# Substitutions in an antibody Fv against a TFIIB cyclin-like domain

The target was a transcription factor TFIIB cyclin-like domain-containing protein from flowering plants (Mesangiospermae), and the sequence used may be a single domain of it.

Target sequence: MFVWNKSITPCRRSTISVAAAVIYIISQLSDERKLLKDISLATGVAEGTIRNSYKYLYPYVSRLIPSWYAKEEDLKNLSSP

Starting Fv: VH: QVQLVQSGAEVKKPGSSVKVSCKASGGTLSNSYISWVRQAPGQGLEWMGWIDTEMRFANYAQKFQGRVIITADESSNTAYMELNSLKSEDTAVYYCAKLGYIYSEYTGSSRRIGLDIWGQGTMVTVSS VL: DIVLTQTPLSLPVSLGDQASISCRSSQSLVNSGGITFLHWYLQKPGQSPKLLIYKVSNRASGVPDRFSGSGSGTDFTLKISRVEAEDLGVYFCSQDDPRYPVTFGAGTKLELK

A model of the two together, with the target as the first chain:
Amino acid sequence: MFVWNKSITPCRRSTISVAAAVIYIISQLSDERKLLKDISLATGVAEGTIRNSYKYLYPYVSRLIPSWYAKEEDLKNLSSP
Amino acid sequence: QVQLVQSGAEVKKPGSSVKVSCKASGGTLSNSYISWVRQAPGQGLEWMGWIDTEMRFANYAQKFQGRVIITADESSNTAYMELNSLKSEDTAVYYCAKLGYIYSEYTGSSRRIGLDIWGQGTMVTVSS
Amino acid sequence: DIVLTQTPLSLPVSLGDQASISCRSSQSLVNSGGITFLHWYLQKPGQSPKLLIYKVSNRASGVPDRFSGSGSGTDFTLKISRVEAEDLGVYFCSQDDPRYPVTFGAGTKLELK
Repeated sequence: MFVWNKSITPCRRSTISVAAAVIYIISQLSDERKLLKDISLATGVAEGTIRNSYKYLYPYVSRLIPSWYAKEEDLKNLSSP
Repeated sequence: QVQLVQSGAEVKKPGSSVKVSCKASGGTLSNSYISWVRQAPGQGLEWMGWIDTEMRFANYAQKFQGRVIITADESSNTAYMELNSLKSEDTAVYYCAKLGYIYSEYTGSSRRIGLDIWGQGTMVTVSS
Repeated sequence: DIVLTQTPLSLPVSLGDQASISCRSSQSLVNSGGITFLHWYLQKPGQSPKLLIYKVSNRASGVPDRFSGSGSGTDFTLKISRVEAEDLGVYFCSQDDPRYPVTFGAGTKLELK
């Protein structure tokens, strides 16, 4: 589980848009296909917003993903902005 | 059935660049990973990198970082691999390959399986 | 990077023989989800590689049941129960675990004696 504090005003980014991006990050480590459109439909977050949130979060992915789930070295080979 | 058709053979001089295309027919390149893999004459397979066509980002093998650019154009349904600063050891057949998925009715989801669709290959010869 | 070591590099056979090809990874390929992204490809002369076995033991579409894959951790095996002429070519193991850059073994050439 990830904890982060975010100002609503500066980024206009909701907790749900960050969660959608994290779902995509995590899905890359499994064999199950998660389409960007399906995540968008389930969360109500536009695909472009998910891509932007992913881009913003990618440098911090090791702090967002619990170490028991994936090690930092395992995350370096994911889709890289 | 998706098919990948690559551009024709090229002869290049050392120091130049080559850009190989990979066009999908019978399906879309979108919503997939497209890898580029090369094979020098008489040698094995060498992964160069891939593009995640959903996120529109490319990742490269460290050996090629800085020399290779992998892109995709959704409007033409075509992926590209550009290799710069060519050397004689870059002489090889270059393949594009699509990451495959199999739908399981039992789980109700698609599961990745490896590179299941390969282009026919593009011979690039680098000689002076 | 994960190194995949195939043995043998050349495997001369007669038609009808059993054949066995080994692939050893430099570290365990088991991930936290219990999935092993270890695949086998066949490249026939003059052709592109074709997916043969995926995730250790699953045959790709249209692959005859004389092909079987097995193994775990670092040691993997491809077996052909009765070699046919159409089976000749170079076999590559490959891993595409999302944790690592994609790598291939050096290949095993299955050829007639």

The site comprised target residues from Y24 to K37, including the charged D31–E32–R33 loop, a helical patch at R51, Y54 and K55, and the C-terminal stretch ending at P81. Antibody residues are marked HC (heavy chain) or LC (light chain), and unmarked residues belong to the target. Numbering is sequential along each chain.

All structures and changes in binding described here came from computation, not from experiment. Each step was made on the baseline, meaning the best design so far, and compared with it.

1. The first step was HC F57M/HC Y101D. The HC F57 ring lay against target Y54, K55 and S79–P81, while HC Y101 rested on R33. The pair was predicted to weaken binding and was dropped. HC D101 formed a salt bridge with R33, but HC M57 no longer reached Y54, and HC D52 lost its hold on S79. Those losses may have outweighed the new charge pair.

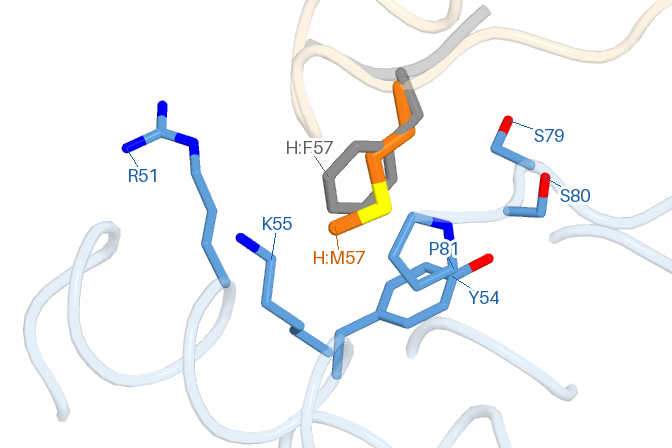
HC F57M near target Y54, K55 and S79–P81, with the old side chain gray, the new one orange and target residues blue. Throughout, dashed lines are the polar contacts of just the one model drawn; the text follows the consensus of the predictions, so the two can differ.

2. HC R111K/LC K55H changed residues that each formed a salt bridge with target D31; the arginine also touched E32. Binding was predicted to weaken greatly. HC K111 paired with both D31 and E32, whereas LC H55 had no lasting contact. Histidine is shorter than lysine and mostly neutral, which probably suited this acidic loop poorly, though neither substitution was tested alone.

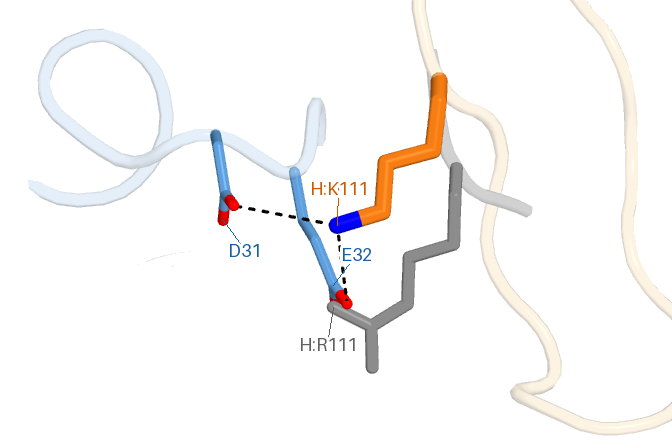
HC R111K beside target D31 and E32.

3. In HC F57W/LC R99K, the ring between target Y54, K55 and the C-terminal tail was enlarged, and an arginine that touched D74 and bonded to N77 through its backbone became lysine. This was predicted to weaken binding. Both new residues kept the same partners, and although HC D52 lost its packing against S79, the contacts offered no clear explanation.

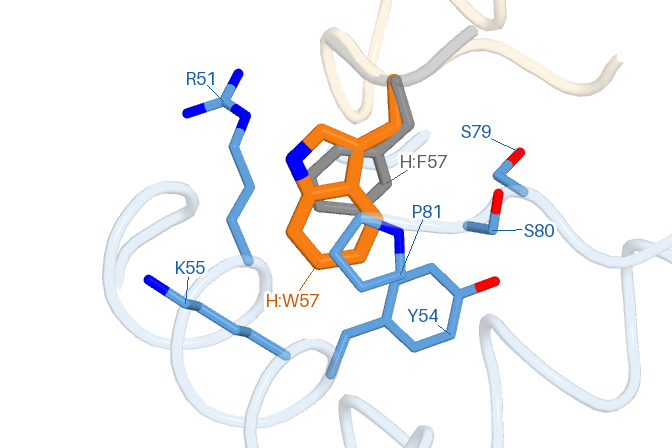
HC F57W with target R51, Y54, K55 and S79–P81.

4. HC E54D shortened an acidic residue that touched target L35 and L36, hydrogen-bonded to the L36 backbone and bonded to R51 through its own backbone. The substitution was predicted to strengthen binding and entered the baseline. HC D54 gave up L35 but kept the other contacts, and HC R56 came to rest against R51. Aspartate has less freedom to rotate, so it may have made the same bonds at a lower cost in flexibility.

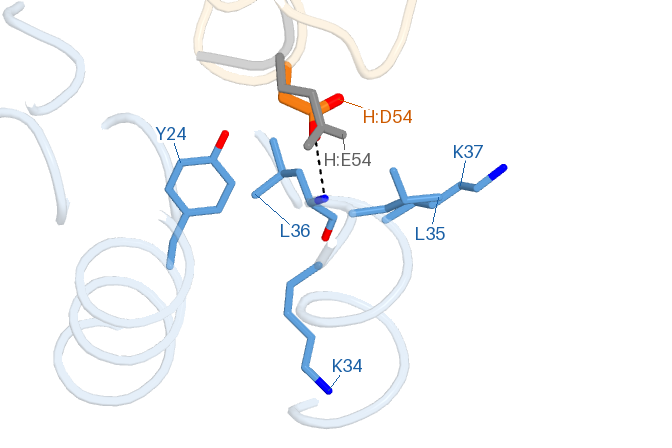
HC E54D with target Y24 and K34–K37.

5. LC F37P replaced a ring that lay against target D31. The prediction was for weaker binding. Proline made no persistent contact, and across the interface HC D52 and HC D54 lost hydrogen bonds to S79 and L36, respectively. The position seemed to need a side chain that could reach D31, and proline may also have distorted CDR-L1.

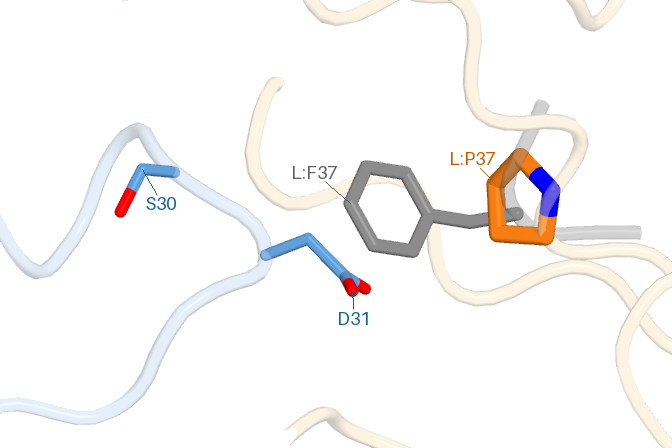
LC F37P next to target S30 and D31.

6. Next came HC S110L/LC F37Y. The serine touched target R33 and shared a backbone-to-backbone hydrogen bond with it, while the phenylalanine sat against D31. Together the substitutions were predicted to strengthen binding, and both were carried forward. LC Y37 kept the ring contact and added hydrogen bonds to the side chain and backbone of D31. HC L110 retained the backbone bond, and HC D54 gained a salt bridge with R33. The tyrosine hydroxyl, a good donor for a carboxylate, was a plausible contributor, but its share could not be separated from the leucine's.

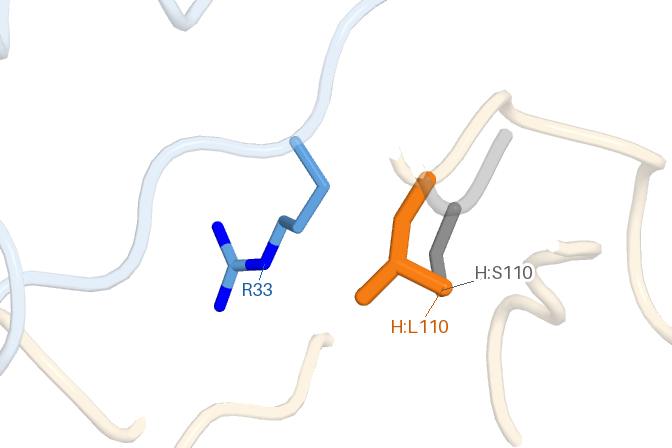
HC S110L beside target R33.

7. HC D52N neutralized an aspartate that hydrogen-bonded to target Y24 and S79. It was predicted to weaken binding sharply. The asparagine held Y24 but lost S79, and HC N59 lost its bond to the L78 backbone. A carboxylate accepts hydrogen bonds at both oxygens, so it probably bridged these hydroxyl groups better than an amide of nearly the same shape.

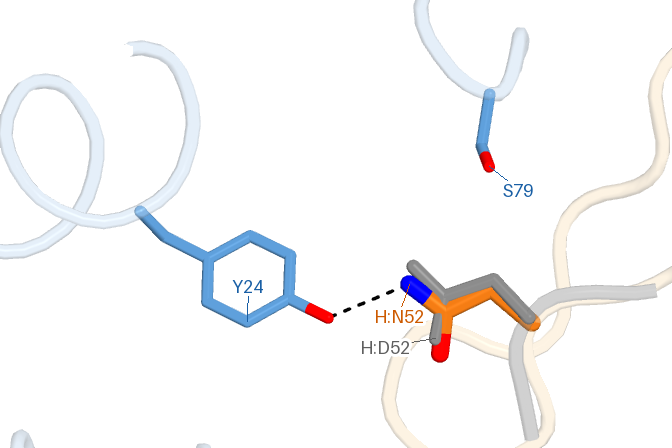
HC D52N with target Y24 and S79.

8. HC S32D/HC Y101N altered neighbors of target R33: the serine only grazed it, while the tyrosine by now both leaned on it and hydrogen-bonded to it. Predicted binding weakened markedly. HC D32 found no stable partner, and HC N101 kept the hydrogen bond without the packing. An unpaired charge, the missing ring or both could have been responsible.

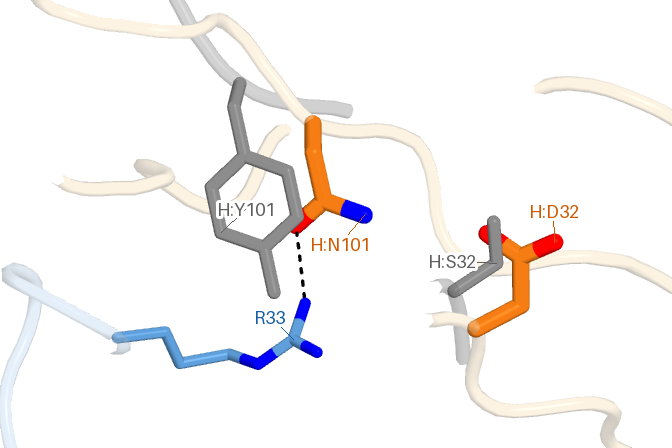
HC S32D and HC Y101N around target R33.

9. HC F57N/HC R112N replaced the ring spanning target Y54, K55 and the tail, along with an arginine that lay against D31 and paired with its backbone. The step was predicted to weaken binding substantially. HC N57 touched only S79–P81, and HC N112 left D31 for a hydrogen bond to R33. Loosening both the helical patch and the acidic loop likely accounted for the cost.

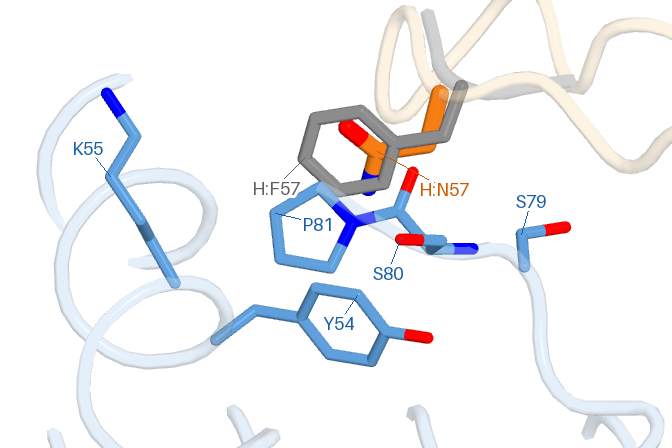
HC F57N with target Y54, K55 and S79–P81.

10. HC Y101L/LC P98A exchanged the tyrosine on target R33 and a proline that touched L29 and bonded to N77 through its backbone. Binding was predicted to weaken. HC L101 still lay against R33 but offered no hydrogen bond, and LC A98 kept N77 but lost L29. Each residue preserved only part of its predecessor's role, and either loss may have mattered.

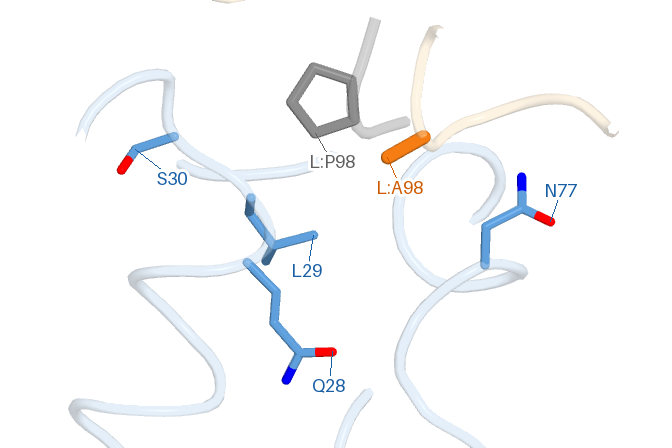
LC P98A near target Q28–S30 and N77.

11. HC F57H, made alone, put a smaller, polar ring where phenylalanine met target Y54, K55 and S79–P81. This substitution was predicted to weaken binding. Histidine gained a hydrogen bond to the S80 backbone, but its packing shrank to S80 and P81. Broad nonpolar contact across helix and tail appeared to be worth more than the added bond.

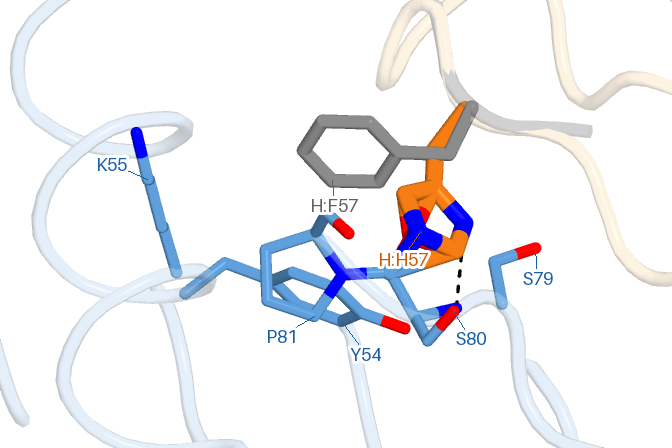
HC F57H among target Y54, K55 and S79–P81.

12. HC F57D/HC S109H placed an acid at that same position and replaced a serine touching target E32. The combination was predicted to weaken binding greatly. HC H109 stayed on E32, but HC D57 lost Y54 and K55 and formed no salt bridge with the lysine. A short, charged side chain was probably costly to bury where the ring had been.

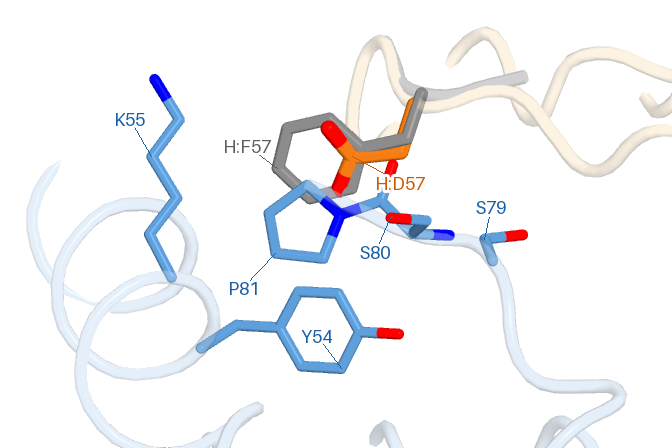
HC F57D alongside target Y54, K55 and S79–P81.

13. In HC N31Q/HC D54V, the outgoing asparagine touched target L35 and bonded to R33 through its backbone, while the aspartate engaged Y24, R33, L36 and R51. Much weaker binding was predicted. HC Q31 reproduced the old contacts, but HC V54 lost Y24, the R33 salt bridge and the bond to the L36 backbone. That pointed to the missing carboxylate, although the step did not isolate it.

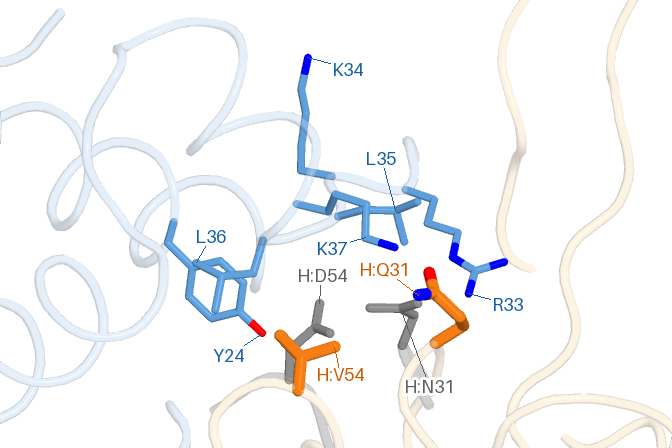
HC N31Q and HC D54V with target Y24 and R33–K37.

14. HC S32Y/HC N59Y introduced tyrosines in place of a serine at the fringe of target R33 and an asparagine bonded to the backbone of N77, L78 and S80. The pair was predicted to weaken binding severely. HC Y32 remained marginal, and HC Y59 contacted only N77. A compact amide can both donate and accept bonds along an exposed backbone, a pattern the bulky ring apparently could not reproduce.

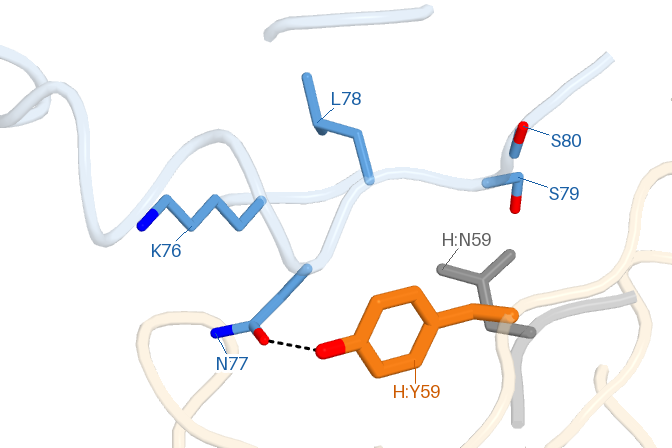
HC N59Y beside target K76–S80.

15. LC I35V/LC Y37R changed residues that both lay against target D31, the tyrosine also hydrogen-bonding to it. Predicted binding was essentially unchanged, so the baseline stayed as it was. LC V35 kept its contact, LC R37 formed a salt bridge with D31, and HC R112 gained bonds to the S27 and S30 backbones. These interactions may have roughly repaid the loss of the tyrosine.

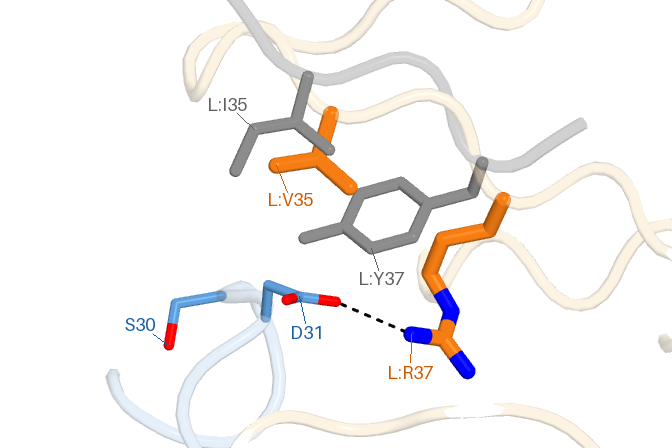
LC I35V and LC Y37R near target S30 and D31.

16. HC Y33R replaced a tyrosine that rested against target R33. It was predicted to weaken binding by a wide margin. The new arginine merely brushed Q28, HC D54 lost its salt bridge with target R33, and HC D52 lost its bond to S79. A positive charge beside the target's arginine probably unsettled the surrounding polar network.

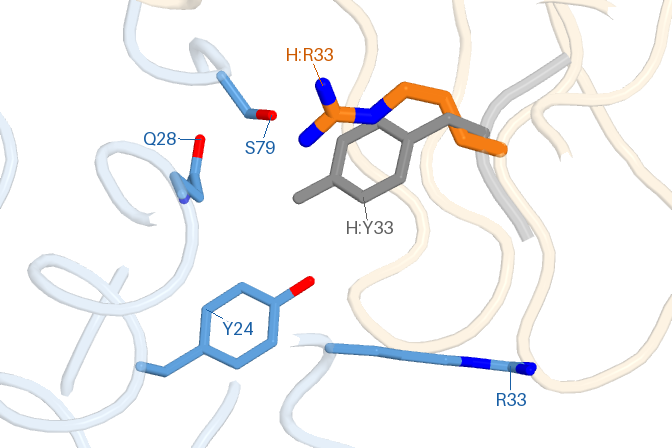
HC Y33R with target Y24, Q28, R33 and S79.

17. HC F57P/HC L110Q changed the ring between the target's helical patch and tail, and the leucine whose backbone paired with R33. Binding was predicted to weaken strongly. HC Q110 added a hydrogen bond and packing with R33, but HC P57 lost K55, and HC D52 no longer bonded to S79. Proline may have reshaped CDR-H2 at a cost the new contacts could not cover.

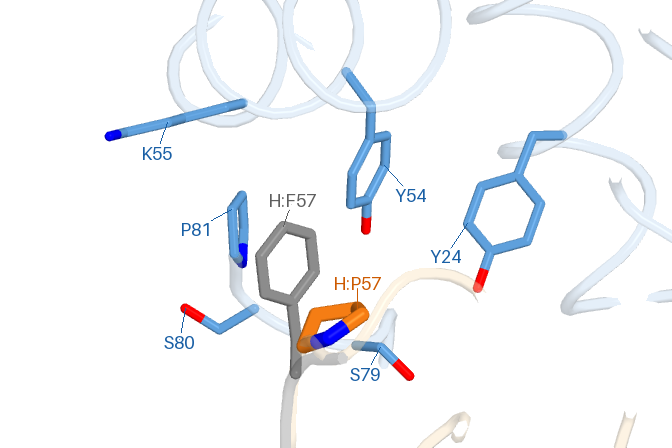
HC F57P with target Y24, Y54, K55 and S79–P81.

18. LC I35Y/LC Y100E replaced an isoleucine touching target D31 and a tyrosine whose backbone bonded to N77. The pair was predicted to strengthen binding and joined the baseline. Both positions kept their contacts, while LC R99 newly lay against L29 and bonded to the L29 and Y69 backbones; LC Y37 lost its bond to the D31 backbone. The benefit may have been indirect, through a repositioned CDR-L3, and could not be assigned to either substitution.

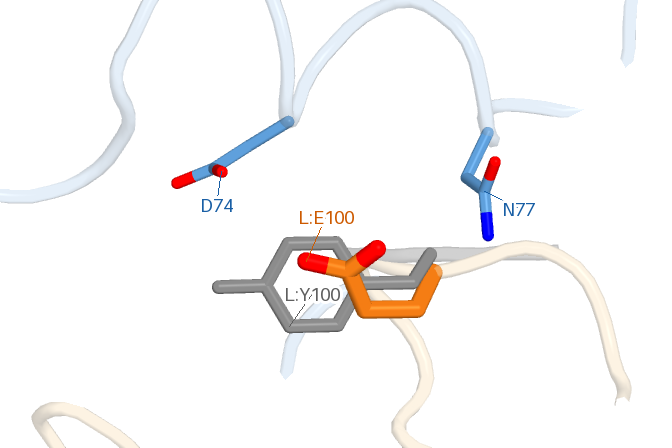
LC Y100E near target D74 and N77.

The best design overall carried HC E54D/HC S110L and LC I35Y/LC F37Y/LC Y100E, from steps 4, 6 and 18. It was predicted to bind far more strongly than the starting Fv, and its interface was modelled with confidence.

Final Fv: VH: QVQLVQSGAEVKKPGSSVKVSCKASGGTLSNSYISWVRQAPGQGLEWMGWIDTDMRFANYAQKFQGRVIITADESSNTAYMELNSLKSEDTAVYYCAKLGYIYSEYTGSLRRIGLDIWGQGTMVTVSS VL: DIVLTQTPLSLPVSLGDQASISCRSSQSLVNSGGYTYLHWYLQKPGQSPKLLIYKVSNRASGVPDRFSGSGSGTDFTLKISRVEAEDLGVYFCSQDDPREPVTFGAGTKLELK

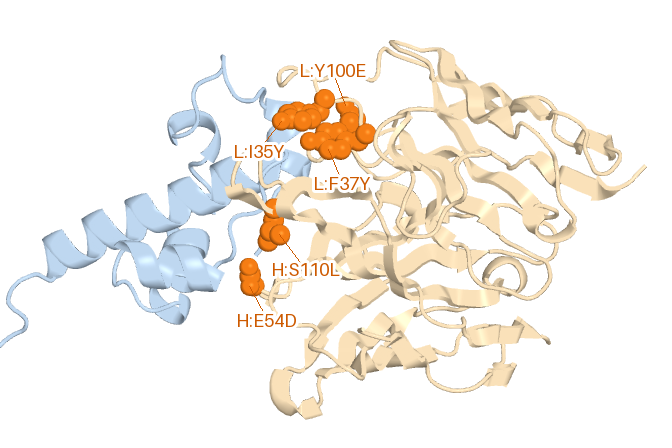
The final complex, with the target pale blue, the Fv pale orange and the side chains that differ from the start as orange spheres.

For this target, the predictions favored a CDR-H2 that tied the helical patch to the C-terminal tail. That meant aspartate at HC 52 for the Y24 and S79 hydroxyls, a short acid at HC 54 for R33 and the L36 backbone, phenylalanine at HC 57 across Y54, K55 and S79–P81, and asparagine at HC 59 along the tail backbone. Every design that replaced HC F57 fared worse, even with tryptophan, although only histidine was tested alone.

At the charged loop, the predictions favored tyrosines at HC 33 and HC 101 against target R33, with backbone pairing from HC 110 and HC 112. Around D31 they favored keeping HC R111, HC R112 and LC K55, with a long hydrogen-bond donor, tyrosine or arginine, at LC 37. Tyrosine at LC 35 and glutamate at LC 100 were favored together. Most of these preferences rested on paired substitutions and were correspondingly less certain.

The predictions argued against neutralizing the CDR-H2 acids, putting proline at LC 37 or HC 57, shrinking the HC 57 ring or making it polar, and placing arginine at HC 33. A new hydrogen bond or salt bridge was generally not enough to offset the loss of these established contacts.